# Designing an antibody Fv against bacterial tRNA-specific adenosine deaminase

Target sequence: MNHEYFMNEALIEAKKALAKNEVPIGAVIVREGEIIGRGHNLCETNNDATAHAEIMALRNAGQGLGTWRLNGALIYVTIEPCPMCAGALINSRIETVVYGADEPKFGSAGSQINLLQFPGFNHQVRIIAGIQKEECENLIKGFFKTLRERKKK

Starting Fv, with heavy chain (HC) and light chain (LC) each numbered sequentially: VH: EVQLVESGGGLVQPGGSLRLSCAASGFDVDVYYIHWVRQAPGKGLEWVASILESVGLTSYADSVKGRFTISADTSKNTAYLQMNSLRAEDTAVYYCARRELGLRSEGSIFGFDYWGQGTLVTVSS VL: DIQMTQSPSSLSASVGDRVTITCRASQSIDGDLLAWYQQKPGKAPKLLIYSADKLQSGVPSRFSGSRSGTDFTLTISSLQPEDFATYYCQQIDDLYSLTFGQGTKVELK

The two are predicted to dock like this:
């Protein structure tokens, strides 16, 4: 399993979000070495606070497979999942989350809290952090720096 | 005031190389999209390449991929288009233009609000 | 790639006429990702309309943009002598394909 290859695919999704003036977060879902779902942030486009990259990728995979249970699948996401997305990964039976950049304020794969491996839940998700971390960080931090510097004029 | 000034155009033989410059003033080149757009004599506008330096993003039209490279030097506040393996069909006036990055909820997806005057590239033997 | 087809490719009009130029996308696009430009001979293009229907600062109010499905329209409500020019639409929906229409030349009758 080449984690760097699939994180690069998630970065391609993030750049699609950037092109749409969305926060540039991307995700791909992989099972048995094949991408089965893709998504990027569409919160602004859809006026939908839940339209995170992970949720969009989960919906895409579910629609394509005709099932909502994604046992044995990995999700690659450019930023550490928030609490909402962590819950969605658990509910969908994702086996492993692979993420690039930490989310220190809202991250739920270890930065603020680890919801994904809470032993009281009915499913736990394996965590691989820091894949393509620098590239993922540069994209998201560059985006917010640009927005702040544009507004200061 | 916001200005973009292109330079570096000229006559070049097929297979040759040329570097265009887009000197920006009145704004920081690294936090705006910079685009190159060309117009062959008597023809319409054709997008060529884009850069958003602050996020490390570059993109290219299919007609120039592998031959052209867009870049920026923030210390000089200048964007560049390196053109290699030039062909007769690359003959055009080359404009640089800027576009503001926005967030969609802020109301608008912006157009190319400032353009330079253009620099002519002629590819002829 | 998304192709943008403008119609008409040219038109003749008199000062005071209402002029309508149409740009059609080859497939569905986000309507907020379309701009209109004016270009006079020997000059760089000038942005008129962004986000399909928003007037750029300094552009006269006789210019307006609208959308119906994949059809985008630029309207000049009362043509002025300075409006004889070529007009281009542009979609910005994909960083990899920032496509312009082929242009519409507006000439004095």

Every structure and every effect on binding here is a computed estimate, and none has been measured.

## The CDR-H3 loop

The first variant is HC E106D, which is predicted to bind more weakly than the working design, the best sequence so far. HC E106 forms a salt bridge with target K151. Aspartate keeps the charge on a shorter side chain, so reach may matter, but the variant has no reliable pose in which to check this.

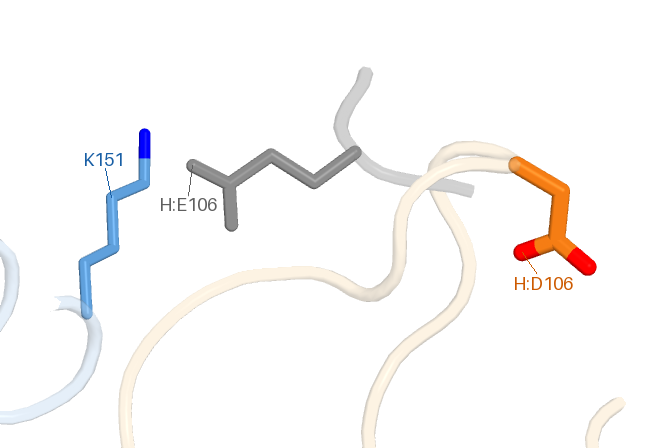
HC E106D near target K151, overlaid on the earlier pose, with the old side chain gray, the new one orange and target residues blue. Dashes in these pictures mark polar contacts in a single prediction; a bond that most other predictions lack is treated as absent in the text.

For HC R104S, predicted affinity falls. HC R104 hydrogen-bonds to the backbone of target K20, shares a backbone hydrogen bond with target N21, and rests against target E44 and T45. Serine probably cannot replace the long side chain's contacts in this setting, although the variant's placement is uncertain.

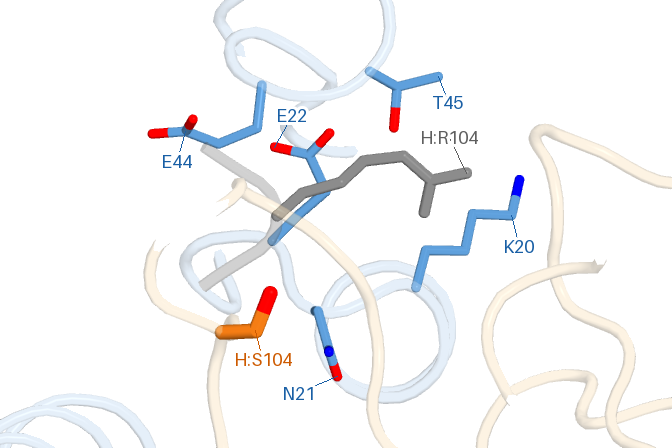
HC R104S overlaid on the earlier pose, with target K20, N21, E22, E44 and T45.

Pairing HC L103N with HC S105N also lowers modelled affinity. HC L103 lies against target E44 and F143, while HC S105 hydrogen-bonds to that same glutamate. A polar amide may be a poor neighbor for the aromatic ring, but no dependable pose emerges and the two mutations cannot be judged separately.

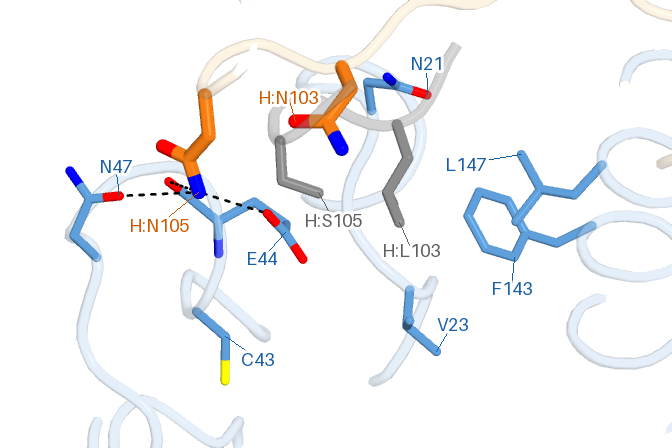
HC L103N and S105N, with target residues including E44, F143 and L147.

HC G102P is expected to weaken the complex. HC G102 makes a backbone hydrogen bond to target N21. Proline lacks a backbone NH and restricts how a loop can bend, and either could hurt here. The modelled pose is too uncertain to say which.

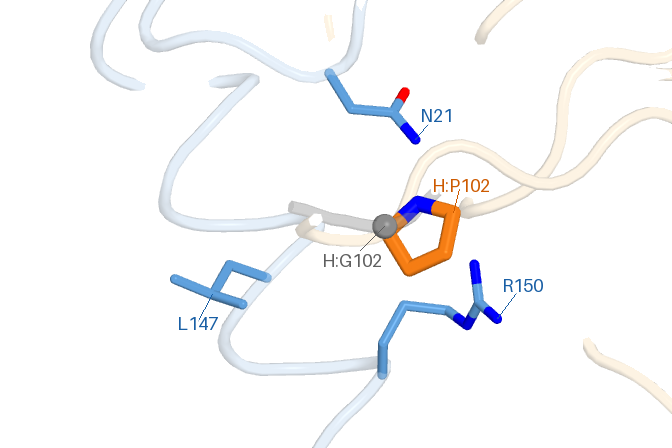
HC G102P, with target N21, L147 and R150.

## CDR-H1 and CDR-L3

Next comes HC Y33F with LC L95I, a variant predicted to bind far more strongly. HC Y33 only grazes target L18, whereas the phenylalanine settles against target A19, which LC 95 touches as either leucine or isoleucine. HC L52 and V55 gain contact with target L18, and HC R99 hydrogen-bonds to the backbone of target A19. HC R104 loses its bond to target K20.

Removing the hydroxyl and moving the branch point may let the binder fit more closely around this nonpolar patch of helix, though neither mutation can be credited alone. Both enter the working design.

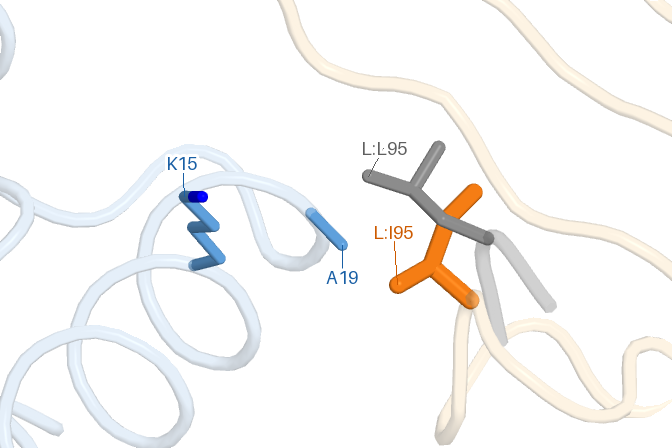
LC L95I, with target K15 and A19.

With LC Y96I, computed affinity drops sharply. LC Y96 lies against target K16, but isoleucine holds no lasting contact, and HC F33 also comes off target A19 as CDR-H3 rearranges its contacts. A broad ring probably suits the hydrocarbon stem of lysine better than a short, branched side chain does.

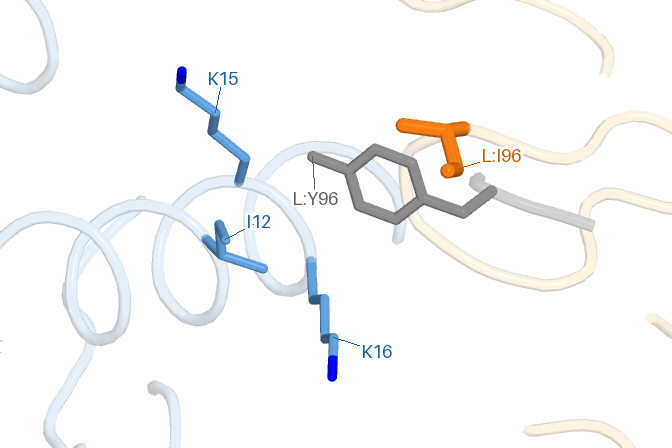
LC Y96I, with target I12, K15 and K16.

## CDR-H3 and CDR-L1

The variant HC L103F raises predicted affinity and becomes the working design. At this stage HC L103 touches target E44 and L147, yet the phenylalanine merely brushes target N21, so its own contacts do not explain the gain. The benefit may be indirect: HC L101 picks up target L147, HC I109 meets target K20, and LC I95 reaches target K16, although HC L52 and L57 leave target L18.

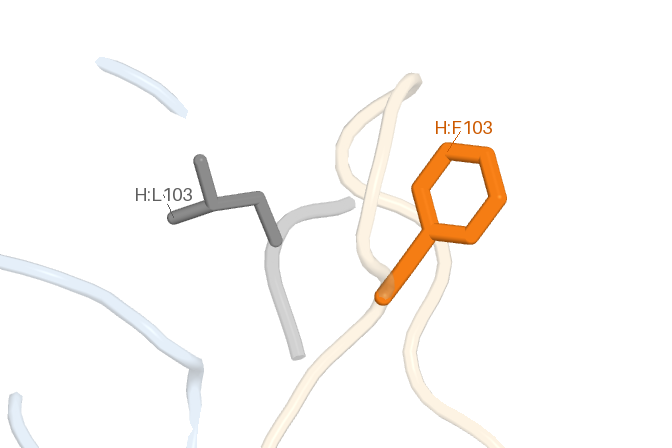
HC L103F, with the old binder overlaid on the new pose and no target residue close enough to draw.

Together, HC I109V and LC D30R are expected to weaken the complex greatly. The shorter valine loses the hold that HC I109 has on target K20. LC D30 forms a salt bridge with the same lysine and touches target L42, and arginine keeps only the latter contact. Target K20 thus loses both a nonpolar and an acidic partner, a plausible cause that cannot be pinned on either mutation.

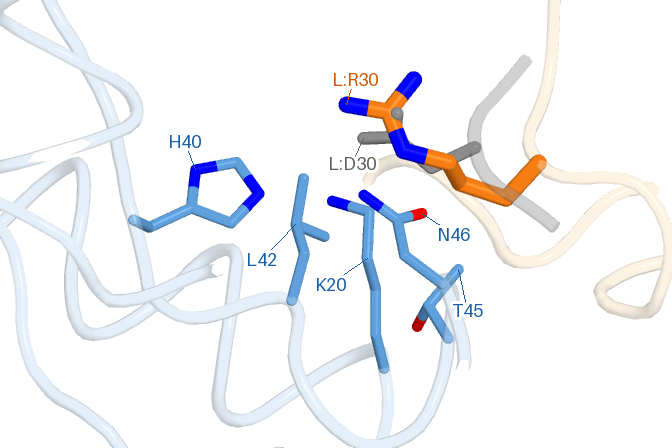
LC D30R, with target K20, H40, L42, T45 and N46.

HC R99Q gives a binder predicted to bind much more weakly. HC R99 hydrogen-bonds to the backbone of target A19. Glutamine can also donate hydrogen bonds, but it is shorter and uncharged and may not reach. Without a trustworthy pose, this remains a guess.

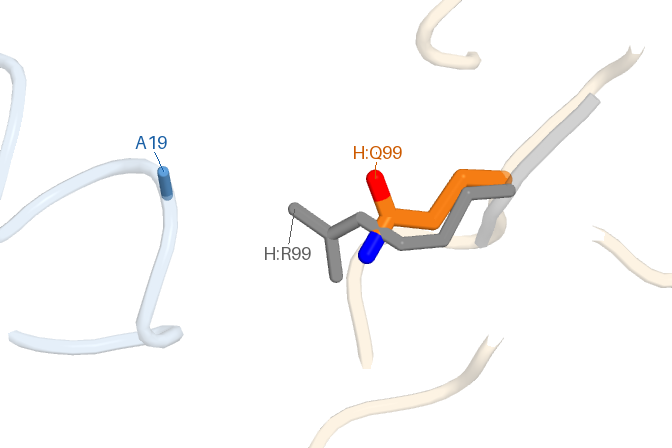
HC R99Q, with target A19.

For HC L101A with LC G31D, modelled affinity falls steeply. HC L101 sits among target L18, F143, T146 and L147, and alanine gives up all that packing, leaving a backbone hydrogen bond to target R150. LC G31 hardly reaches target T45, while the new aspartate forms a salt bridge with target K20. However, LC D30 loses its own bridge to that lysine, so one pairing simply replaces another. The emptied hydrophobic patch is the likelier cause, though neither mutation is tested alone.

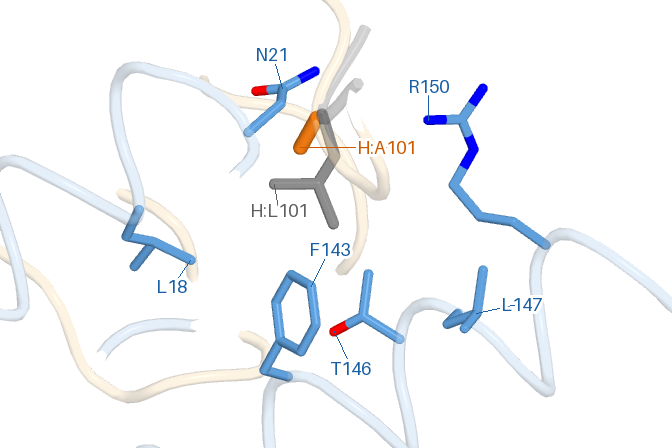
HC L101A, with target L18, N21, F143, T146, L147 and R150.

## Around the target's lysines and arginines

Introducing HC V31R decreases predicted affinity. HC V31 nestles against target T146 and R150. Arginine instead lies against target K153, bringing like charges together, and HC S54 loses its packing on target T146. Both repulsion and the loss of a compact nonpolar contact could contribute.

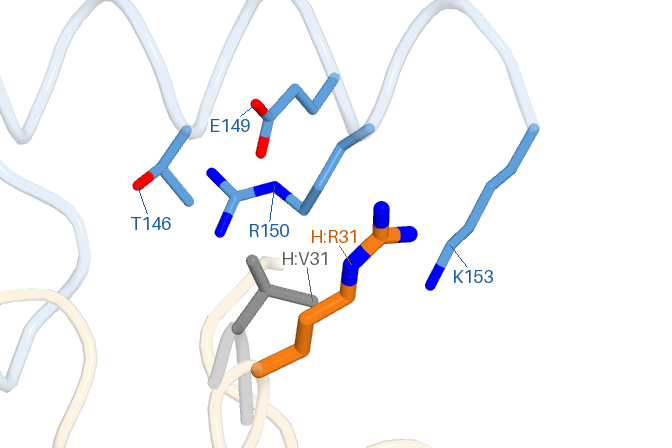
HC V31R, with target T146, E149, R150 and K153.

HC I109D is expected to weaken the complex. An acid might seem a natural partner for target K20, but the aspartate makes no salt bridge and only skims target N21. As with valine earlier, the isoleucine's packing on the lysine disappears, suggesting that this position needs enough nonpolar length to reach it.

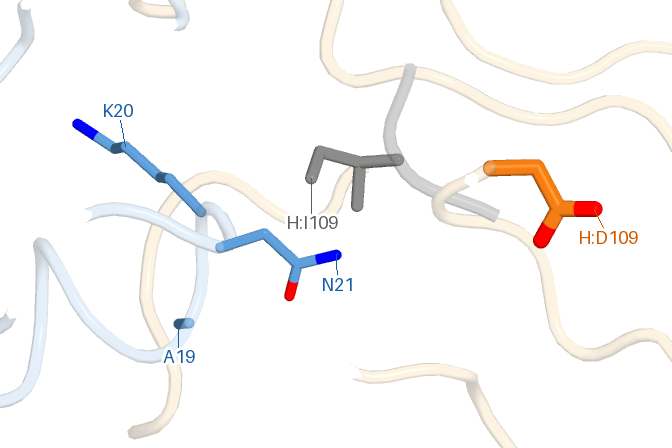
HC I109D, with target A19, K20 and N21.

The LC D30Y variant is predicted to bind about as strongly as the working design, and is not kept. Tyrosine gives up the salt bridge to target K20 but lies against that lysine and target L42 and M56. Broader packing apparently makes up for the charge pair, so an acid is not essential here.

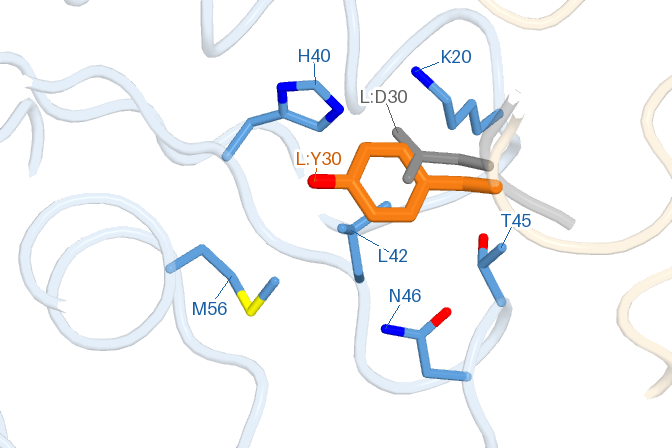
LC D30Y, with target residues including K20, L42 and M56.

For HC D28T with HC E100R, computed affinity stays roughly level, and the working design is unchanged. Threonine still touches target K153 but loses the aspartate's salt bridge. At HC 100, a bridge to target R150 gives way to neighboring positive charges. New contacts from HC S108 to target N21 and from HC F110 to target K20 and N21 may compensate, or these bridges may simply contribute little.

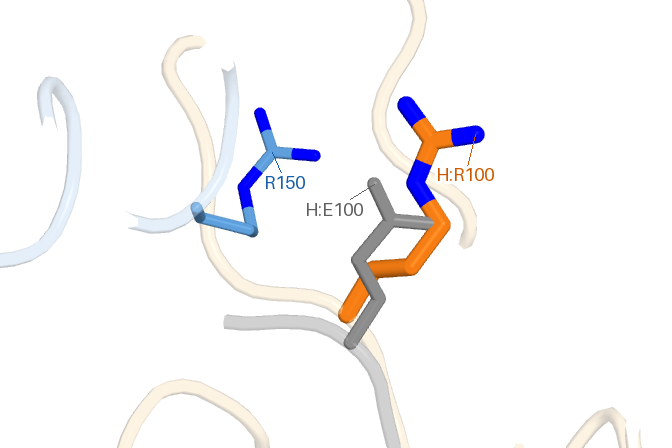
HC E100R, with target R150.

## CDR-H3 and CDR-H1

HC R104S is now tried on the current working design, where it increases predicted affinity and is carried forward. The arginine has a different role than in the starting design: it no longer holds any stable target contact, and neither does serine. Meanwhile, HC F103 gains packing on target N21 and E44. Trimming a side chain that has lost its partners may let its neighbor settle, which would explain how one mutation can have opposite effects in different backgrounds.

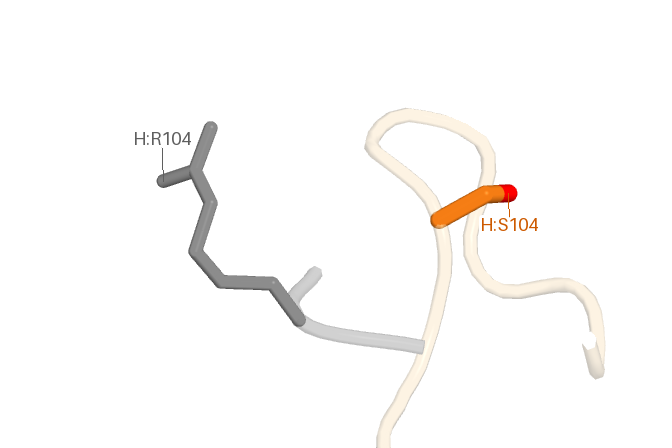
HC R104S, with the old binder overlaid on the new pose and no target residue close enough to draw.

HC G102S is expected to weaken the complex. HC G102 now makes only glancing contact with target N21, L147 and R150. Serine gains a backbone hydrogen bond to target N21, but HC L101 leaves target L18 and T146, and HC F103 leaves target E44. Taken with the proline result, this suggests that glycine's small size or flexibility helps position its neighbors.

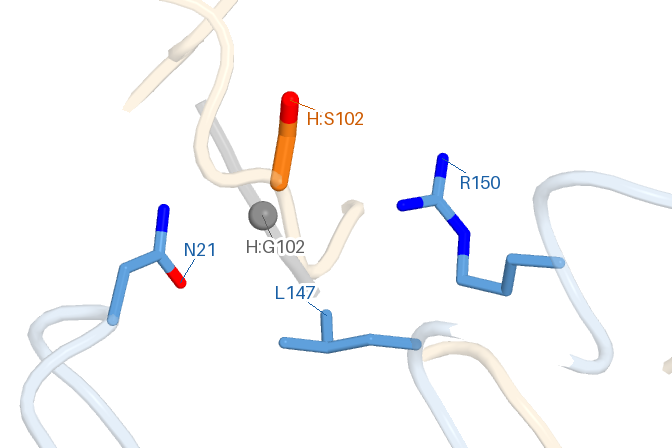
HC G102S, with target N21, L147 and R150.

With HC V31E, the binder is predicted to bind far more weakly. Glutamate forms a salt bridge with target K153 but abandons the valine's contacts with target T146 and R150, and HC L101 comes away from target L18 and F143. Since both charges fare worse than valine, lost packing is a better common explanation than charge alone.

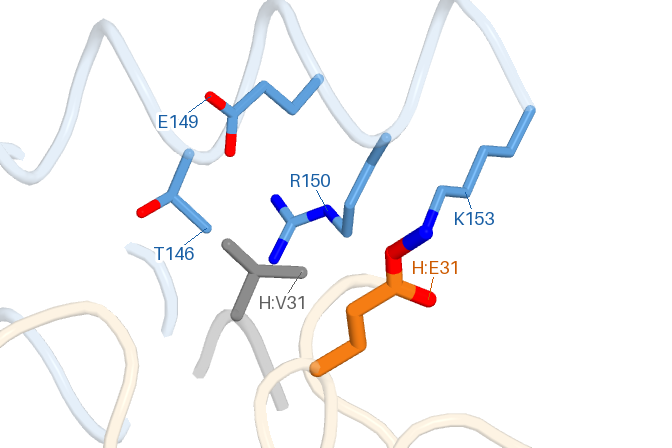
HC V31E, with target T146, E149, R150 and K153.

## The interface as a whole

The best design carries HC Y33F, L103F and R104S with LC L95I. It is predicted to bind far more strongly than the starting design, and its interface is modelled with confidence.

Final sequence: VH: EVQLVESGGGLVQPGGSLRLSCAASGFDVDVYFIHWVRQAPGKGLEWVASILESVGLTSYADSVKGRFTISADTSKNTAYLQMNSLRAEDTAVYYCARRELGFSSEGSIFGFDYWGQGTLVTVSS VL: DIQMTQSPSSLSASVGDRVTITCRASQSIDGDLLAWYQQKPGKAPKLLIYSADKLQSGVPSRFSGSRSGTDFTLTISSLQPEDFATYYCQQIDDIYSLTFGQGTKVELK

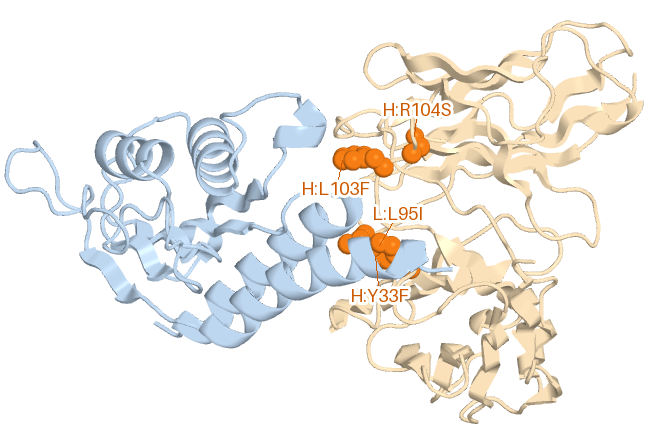
The final complex, with the target pale blue, the binder pale orange and side chains that differ from the start as orange spheres.

The predictions favor nonpolar packing across the target's helices. HC 101 appears to need a sizable hydrophobic side chain, such as leucine, against target L18, F143, T146 and L147, with HC V55 nearby on target L18, L139 and G142. HC 31 suits a compact valine beside target T146 and R150. Target A19 is best covered by the HC F33 and LC I95 pair, with HC R99 bonding to its backbone.

The target's lysines are modelled as packing surfaces as well as charges. Tyrosine is favored at LC 96, along target I12, K15 and K16, and isoleucine at HC 109, against target K20. LC 30 accepts aspartate or tyrosine, while the salt bridges from HC D28 and E100 appear replaceable, at least together. Within CDR-H3, the favored pattern is glycine at HC 102, phenylalanine at HC 103 and, once the arginine's contacts are gone, serine at HC 104.

The predictions argue against charges at HC 31, an acid at HC 109, replacing HC G102, and shortening HC R99, HC E106 or LC Y96. Above all, they disfavor gaining a salt bridge or hydrogen bond at the expense of the packing around HC L101.